The binder covered a surface of a MarR-type helix-turn-helix protein from Bacteroidota that was formed by helices and the neighbouring strands and loops. Lysines and arginines were plentiful there, interspersed with amide and nonpolar side chains. Facing them was an acidic minibinder of 89 residues, which met the target through its first two helices and the loop between them.

Target sequence: MNYDFIKDILDLVEEFEDQNVGLNKSTVTVEDFKKWISTNYEPQNLTAEPDWEGKEKGRSPESVINTLIVHMNRYAKSYSKSAIFGSDFSSQEDFIYLINLKAFGEIKKMDLIKKNVHEKPVGMQVINRLIAKGWVEQADSKTDKRSKVLKITEKGIQTLEGQMDKIRRATEIVTGDLTTNEKMELIRLLNKLNDFHRMIYDQNIESEYLLDKALKNIG

Starting binder sequence: NEELEFLFEDADNFLENFKEDKDDEDWEENDVYDMVKFFIDKMNEVMEEAGFDVEEAAEEFGFSKDLSAEEQKEVFKKIIEEAKKKYKR

All structures and effects described here were computed by prediction, and none was measured.

## Round 1: D10H/E20Y/E25G

The bottom line on D10H/E20Y/E25G was much poorer predicted binding. In the starting binder, Asp10 had formed a salt bridge with the target's Arg129 and a hydrogen bond to its Gln125, while Glu20 had bonded to its Gln138. The variant could not be placed reliably, so its contacts, and the responsible replacement, remained unknown.

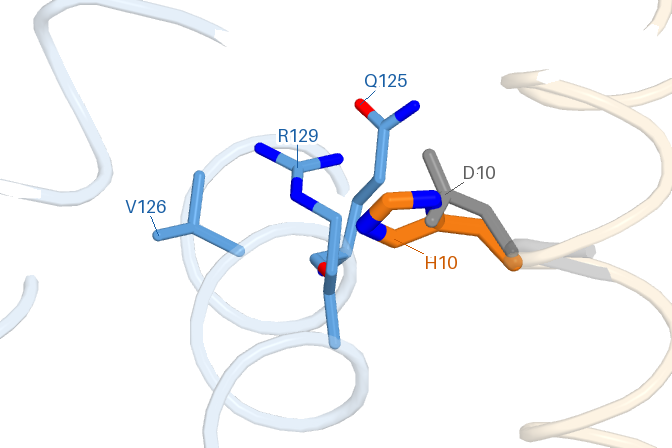
D10H overlaid on the earlier pose, with the old side chain in gray, the new in orange, and target Gln125, Val126 and Arg129 in blue. Only one of the repeated predictions is pictured each time, with dashes for its possible hydrogen bonds; the discussion ignores those that don't recur across predictions.

## Round 2: E25Q/D31N

As a result of E25Q/D31N, predicted affinity decreased. Gln25 removed a negative charge near the target's Asp144 and hydrogen-bonded to its Arg146. However, Asn31 could not keep the salt bridge to target Lys120, and the binder's Asn17 parted from target Asn128. These losses may have outweighed the new bonds.

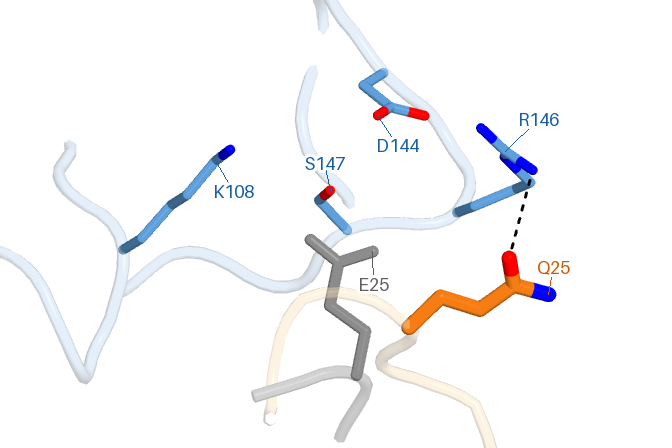
E25Q beside target Lys108, Asp144, Arg146 and Ser147.

## Round 3: F6H/D24I/D34N

The F6H/D24I/D34N variant was predicted to bind far less avidly than the running best. Of the original residues, only loop residue Asp24 had made a firm contact, against the target's Lys148. Isoleucine would suit that charged neighbourhood poorly, but no dependable model of the complex emerged to test the idea.

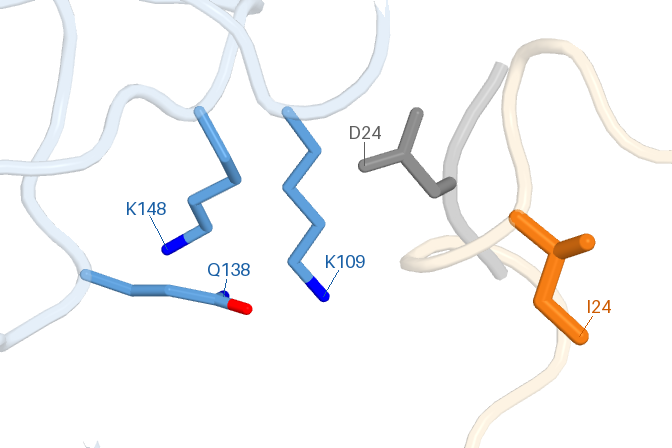
D24I near target Lys109, Gln138 and Lys148.

## Round 4: D26E

For D26E, the bottom line was improved predicted binding, and the replacement was carried forward. Loop residue 26 gave up its salt bridge to the target's Lys108 but hydrogen-bonded to the backbone of target Met110, plausibly through glutamate's longer reach. Its own backbone bonded to target Lys120, and the binder's Asp24 gained a salt bridge to target Lys109.

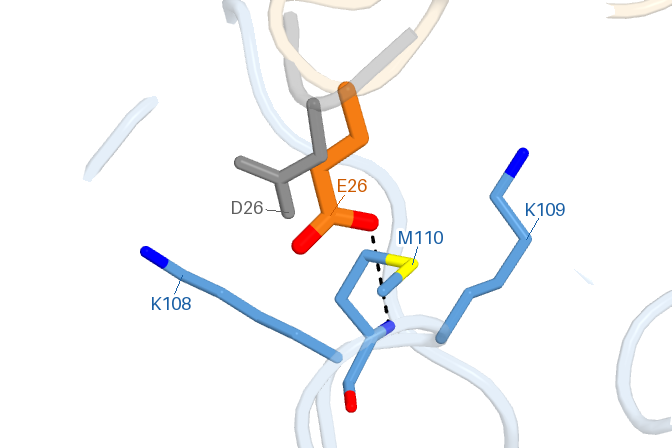
D26E beside target Lys108, Lys109 and Met110.

## Round 5: D23A

Following D23A, computed affinity fell. Asp23, at the end of the first helix, had only grazed the target's Lys145 and Arg146, so direct contacts explained little. Its charge may have helped at a distance, or steadied the adjoining loop, where Glu25 now lost a salt bridge to target Lys108.

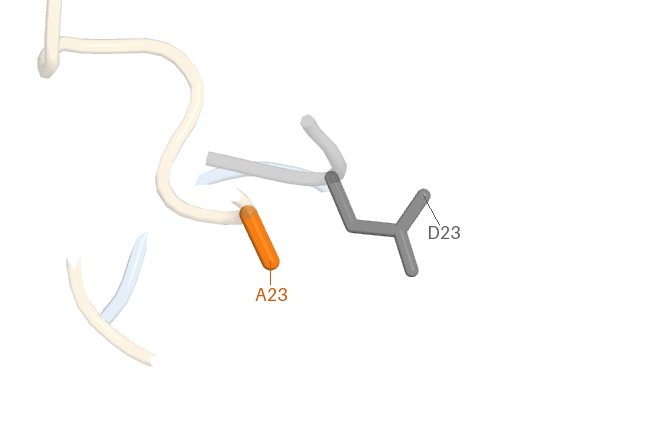
D23A, with no target residue near enough to be drawn.

## Round 6: E25K/E28Q

The E25K/E28Q variant was expected to bind less avidly than the running best. Lys25 paired with the target's Asp144 but forfeited glutamate's salt bridges to target Lys108 and Arg146, while Gln28 made no lasting contact. The binder's Asp24 and Glu26 also lost polar contacts, suggesting that a less acidic loop fitted this basic surface less well.

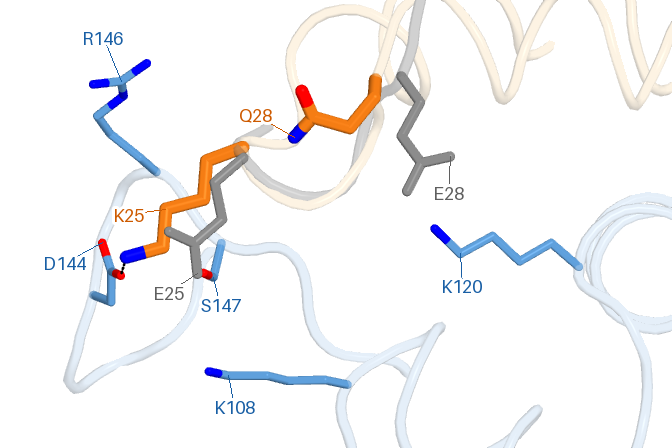
E25K/E28Q among target Lys108, Lys120, Asp144, Arg146 and Ser147.

## Round 7: F6L/E25A

The net prediction for F6L/E25A was improved binding, and both replacements were retained. Leu6, in the first helix, settled against the target's Ser90 and Arg129, where phenylalanine had merely brushed Ser90. Ala25 surrendered its salt bridges but kept the backbone hydrogen bond to target Arg146 and removed the like charge near target Asp144. Either replacement could have supplied the gain.

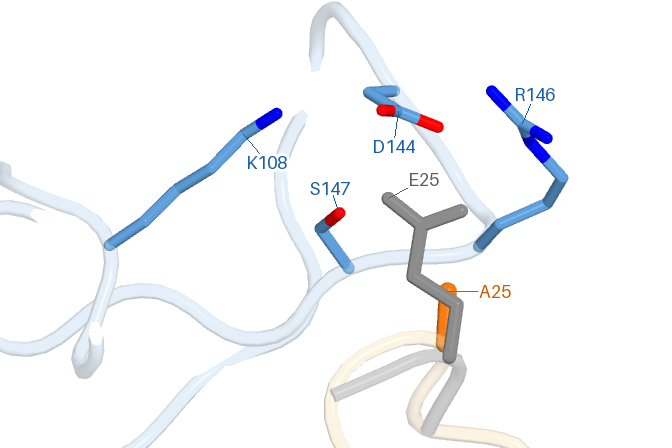
E25A beside target Lys108, Asp144, Arg146 and Ser147.

## Round 8: D10E/D24N/D34R

With D10E/D24N/D34R, predicted affinity dropped sharply, and the binder's position became uncertain. Glu10 lengthened the side chain that had engaged target Gln125 and Arg129, Asn24 removed the charge that had paired with target Lys109, and Arg34 added a positive charge opposite a basic surface. Their separate effects could not be distinguished.

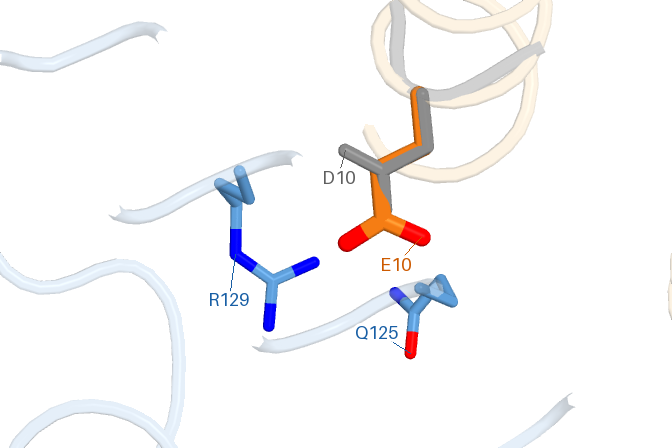
D10E overlaid on the earlier pose, near target Gln125 and Arg129.

## Round 9: D10S/A25W

The D10S/A25W variant was likely to bind far less avidly than the running best, and it yielded no trustworthy complex. Serine could not reproduce Asp10's salt bridge to the target's Arg129. Tryptophan may also have been too bulky where the binder's backbone lay against target Arg146.

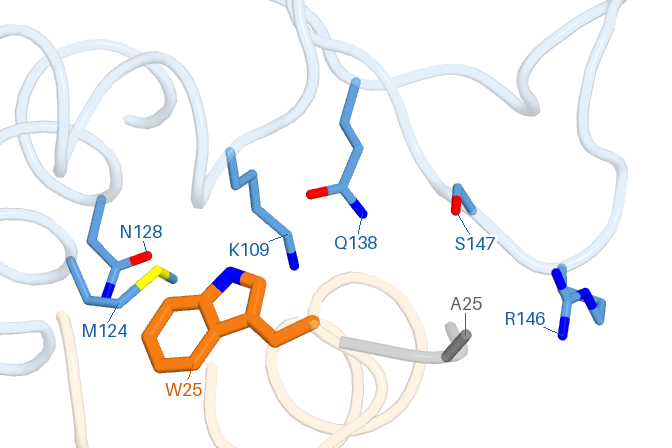
A25W overlaid on the earlier pose, among target Lys109, Met124, Asn128, Gln138, Arg146 and Ser147.

## Round 10: M35Q/E55R/K73L

On balance, M35Q/E55R/K73L improved predicted binding and became the running best. In the second helix, Met35 had rested against the target's Pro121, Met124 and Gln125; glutamine stayed against Pro121 and hydrogen-bonded to its backbone. The binder's Asn17 also gained a hydrogen bond to target Asn128. Arg55 and Leu73 made no persistent target contact, so Gln35 was the likeliest contributor, although it was not isolated.

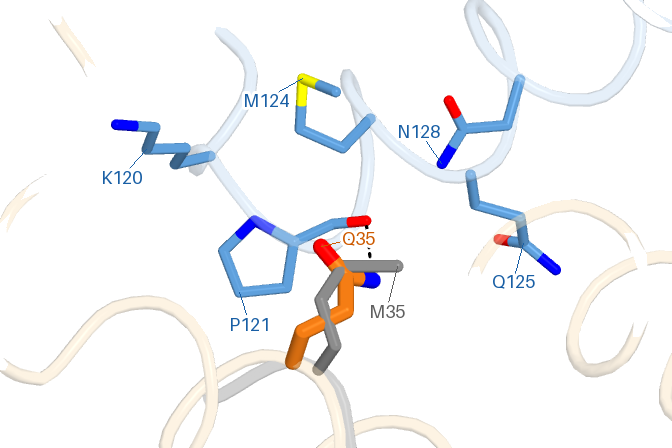
M35Q beside target Lys120, Pro121, Met124, Gln125 and Asn128.

## Round 11: E26D/E59K

After E26D/E59K, predicted affinity held, and the running best stood. The shorter Asp26 lost the hydrogen bonds to the target's Met110 and Lys120 and only skimmed that region, while Lys59, in the third helix, made no stable contact. The contacts did not explain why this loosening cost so little.

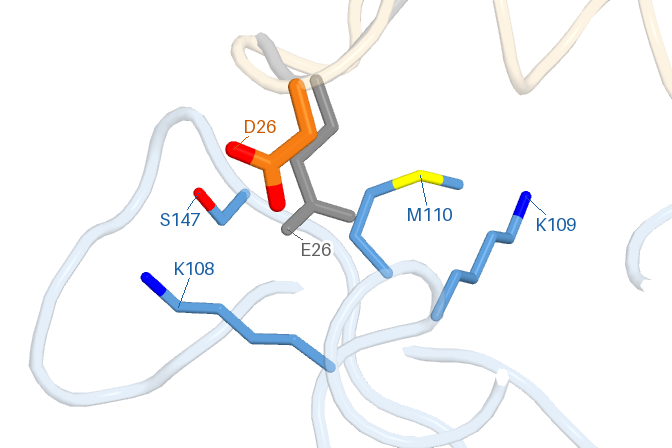
E26D, from the double variant, near target Lys108, Lys109, Met110 and Ser147.

## Round 12: E26D

The E26D variant was expected to bind about as well as the running best, and Glu26 was kept. Aspartate still lay against the target's Met110 and kept the backbone bond to its Lys120, but no longer bonded to the Met110 backbone. Glutamate's advantage in round 4 thus appeared to depend on the surrounding sequence.

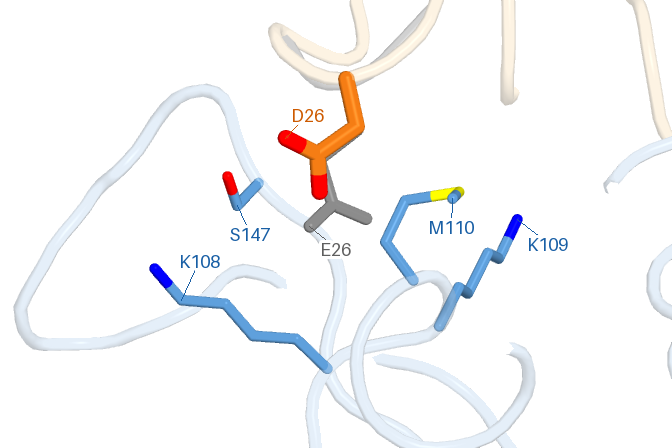
E26D alone, near target Lys108, Lys109, Met110 and Ser147.

## Round 13: E20D/F39W

The bottom line on E20D/F39W was much poorer predicted binding. Residue 20 remained at the margin of target Gln138 and Lys148. Trp39, in the second helix, pressed against target Gln125, while the binder's Trp27 lost contact with target Met124. The larger ring may have disturbed the binder's packing, but these modest contact changes hardly accounted for the loss.

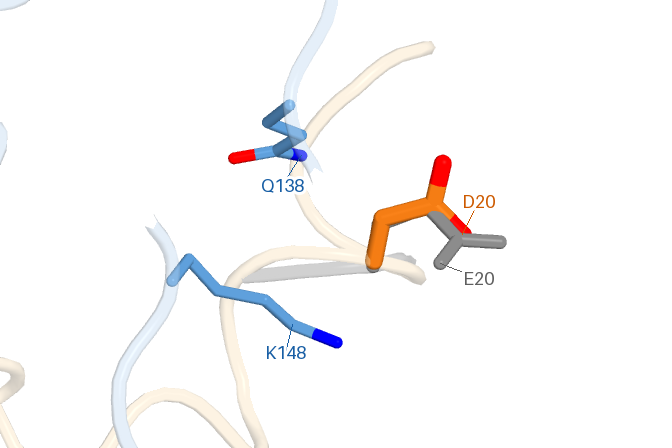
E20D near target Gln138 and Lys148.

## Round 14: N13W

As a result of N13W, modelled affinity decreased. Tryptophan kept the contacts with the target's Asn128 and Ala132 and extended to its Ile131. However, the binder's Asn17, a helical turn away, lost its hold on Asn128, and its Asp21 switched from target Lys109 to Lys148. The added bulk apparently displaced better polar contacts.

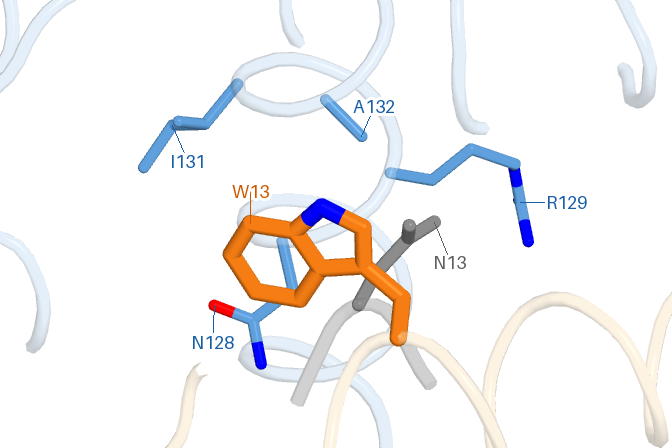
N13W against target Asn128, Arg129, Ile131 and Ala132.

## Round 15: N17V/D24Q/D31E

The N17V/D24Q/D31E variant was predicted to bind less avidly than the running best. Val17 touched the target's Asn128 without asparagine's hydrogen bonds, and Gln24 lost both target Lys109 and Lys148. The binder's Asp21 also let go of Lys109. Glu31 preserved the salt bridge to target Lys120, making it the least likely cause.

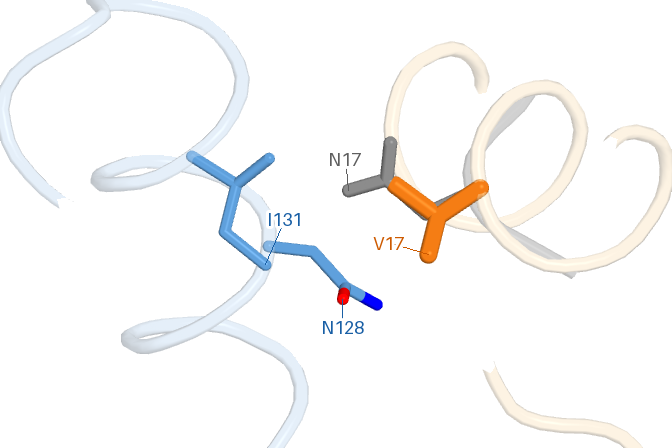
N17V beside target Asn128 and Ile131.

## Round 16: E20D/V32A/L73K

For E20D/V32A/L73K, the overall prediction was improved binding, and all three were carried forward, restoring the original Lys73. Asp20 stayed peripheral to target Gln138 and Lys148, and neither Ala32 nor Lys73 engaged the target. The binder's Ala25 gained contact with target Ser147, but the improvement had no clear structural explanation. The tolerance of Asp20 here pointed to Trp39 as the liability in round 13.

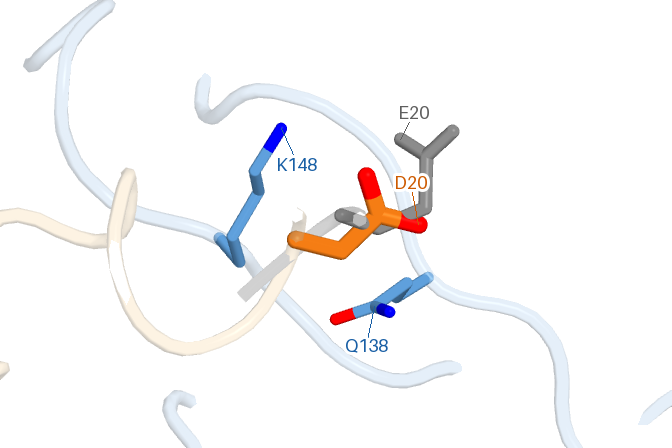
E20D, from the triple variant, near target Gln138 and Lys148.

## Round 17: E28L/F39S

With E28L/F39S, predicted affinity decreased steeply. Leu28, like glutamate, scarcely reached the target's Lys120. Ser39 lost phenylalanine's faint contact with target Gln125, and the binder's Phe38 and Asp10 lost their respective packing and hydrogen bond to that residue. Phe39 may have supported the interface from behind, although removing Glu28's charge could also have mattered.

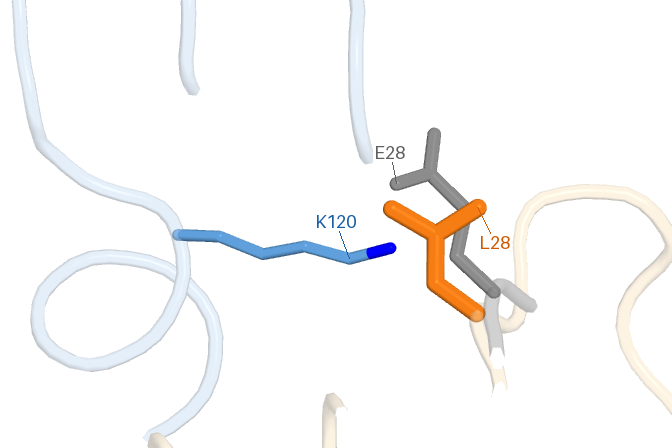
E28L near target Lys120.

## The resulting design and the target's preferences

The best design overall came from round 16 and carried F6L/E20D/E25A/D26E/V32A/M35Q/E55R. It was predicted to bind far better than the starting binder, with a confidently modelled interface.

Final binder sequence: NEELELLFEDADNFLENFKDDKDDAEWEENDAYDQVKFFIDKMNEVMEEAGFDVREAAEEFGFSKDLSAEEQKEVFKKIIEEAKKKYKR

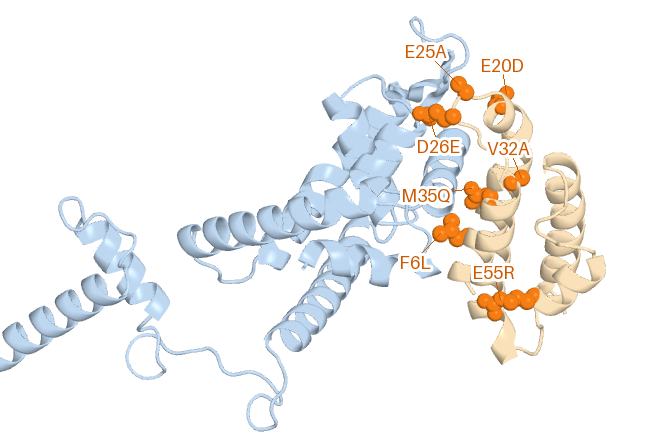
The final complex, with the target in pale blue, the binder in pale orange and side chains differing from the start as orange spheres.

The predictions favored acidic binder residues opposite the target's basic ones: Asp10 at Arg129, Asp21 and Asp24 at Lys109, and a carboxylate at position 31 for Lys120. Every variant that replaced Asp10 or Asp24 fared worse, though always with other replacements present. Either acid eventually served at position 26, beside target Met110, and Asp23 was preferred to alanine despite its slight contact.

Between these charges, the predictions favored amides, with Asn13 and Asn17 at the target's Asn128 and Gln35 at the backbone of its Pro121. Nonpolar contact came from binder Leu6 against target Ser90 and Arg129, and from binder Phe38 against target Pro121, Val122 and Gln125. A small alanine sufficed at position 25, whose backbone bonded to target Arg146.

The predictions disfavored tryptophan at position 13 and, less certainly because replacements were combined, tryptophan or lysine at 25, a much larger or smaller residue in place of Phe39, and loss of the acids at 24, 28 and 31. Overall, they favored well-placed carboxylates and amides over added bulk.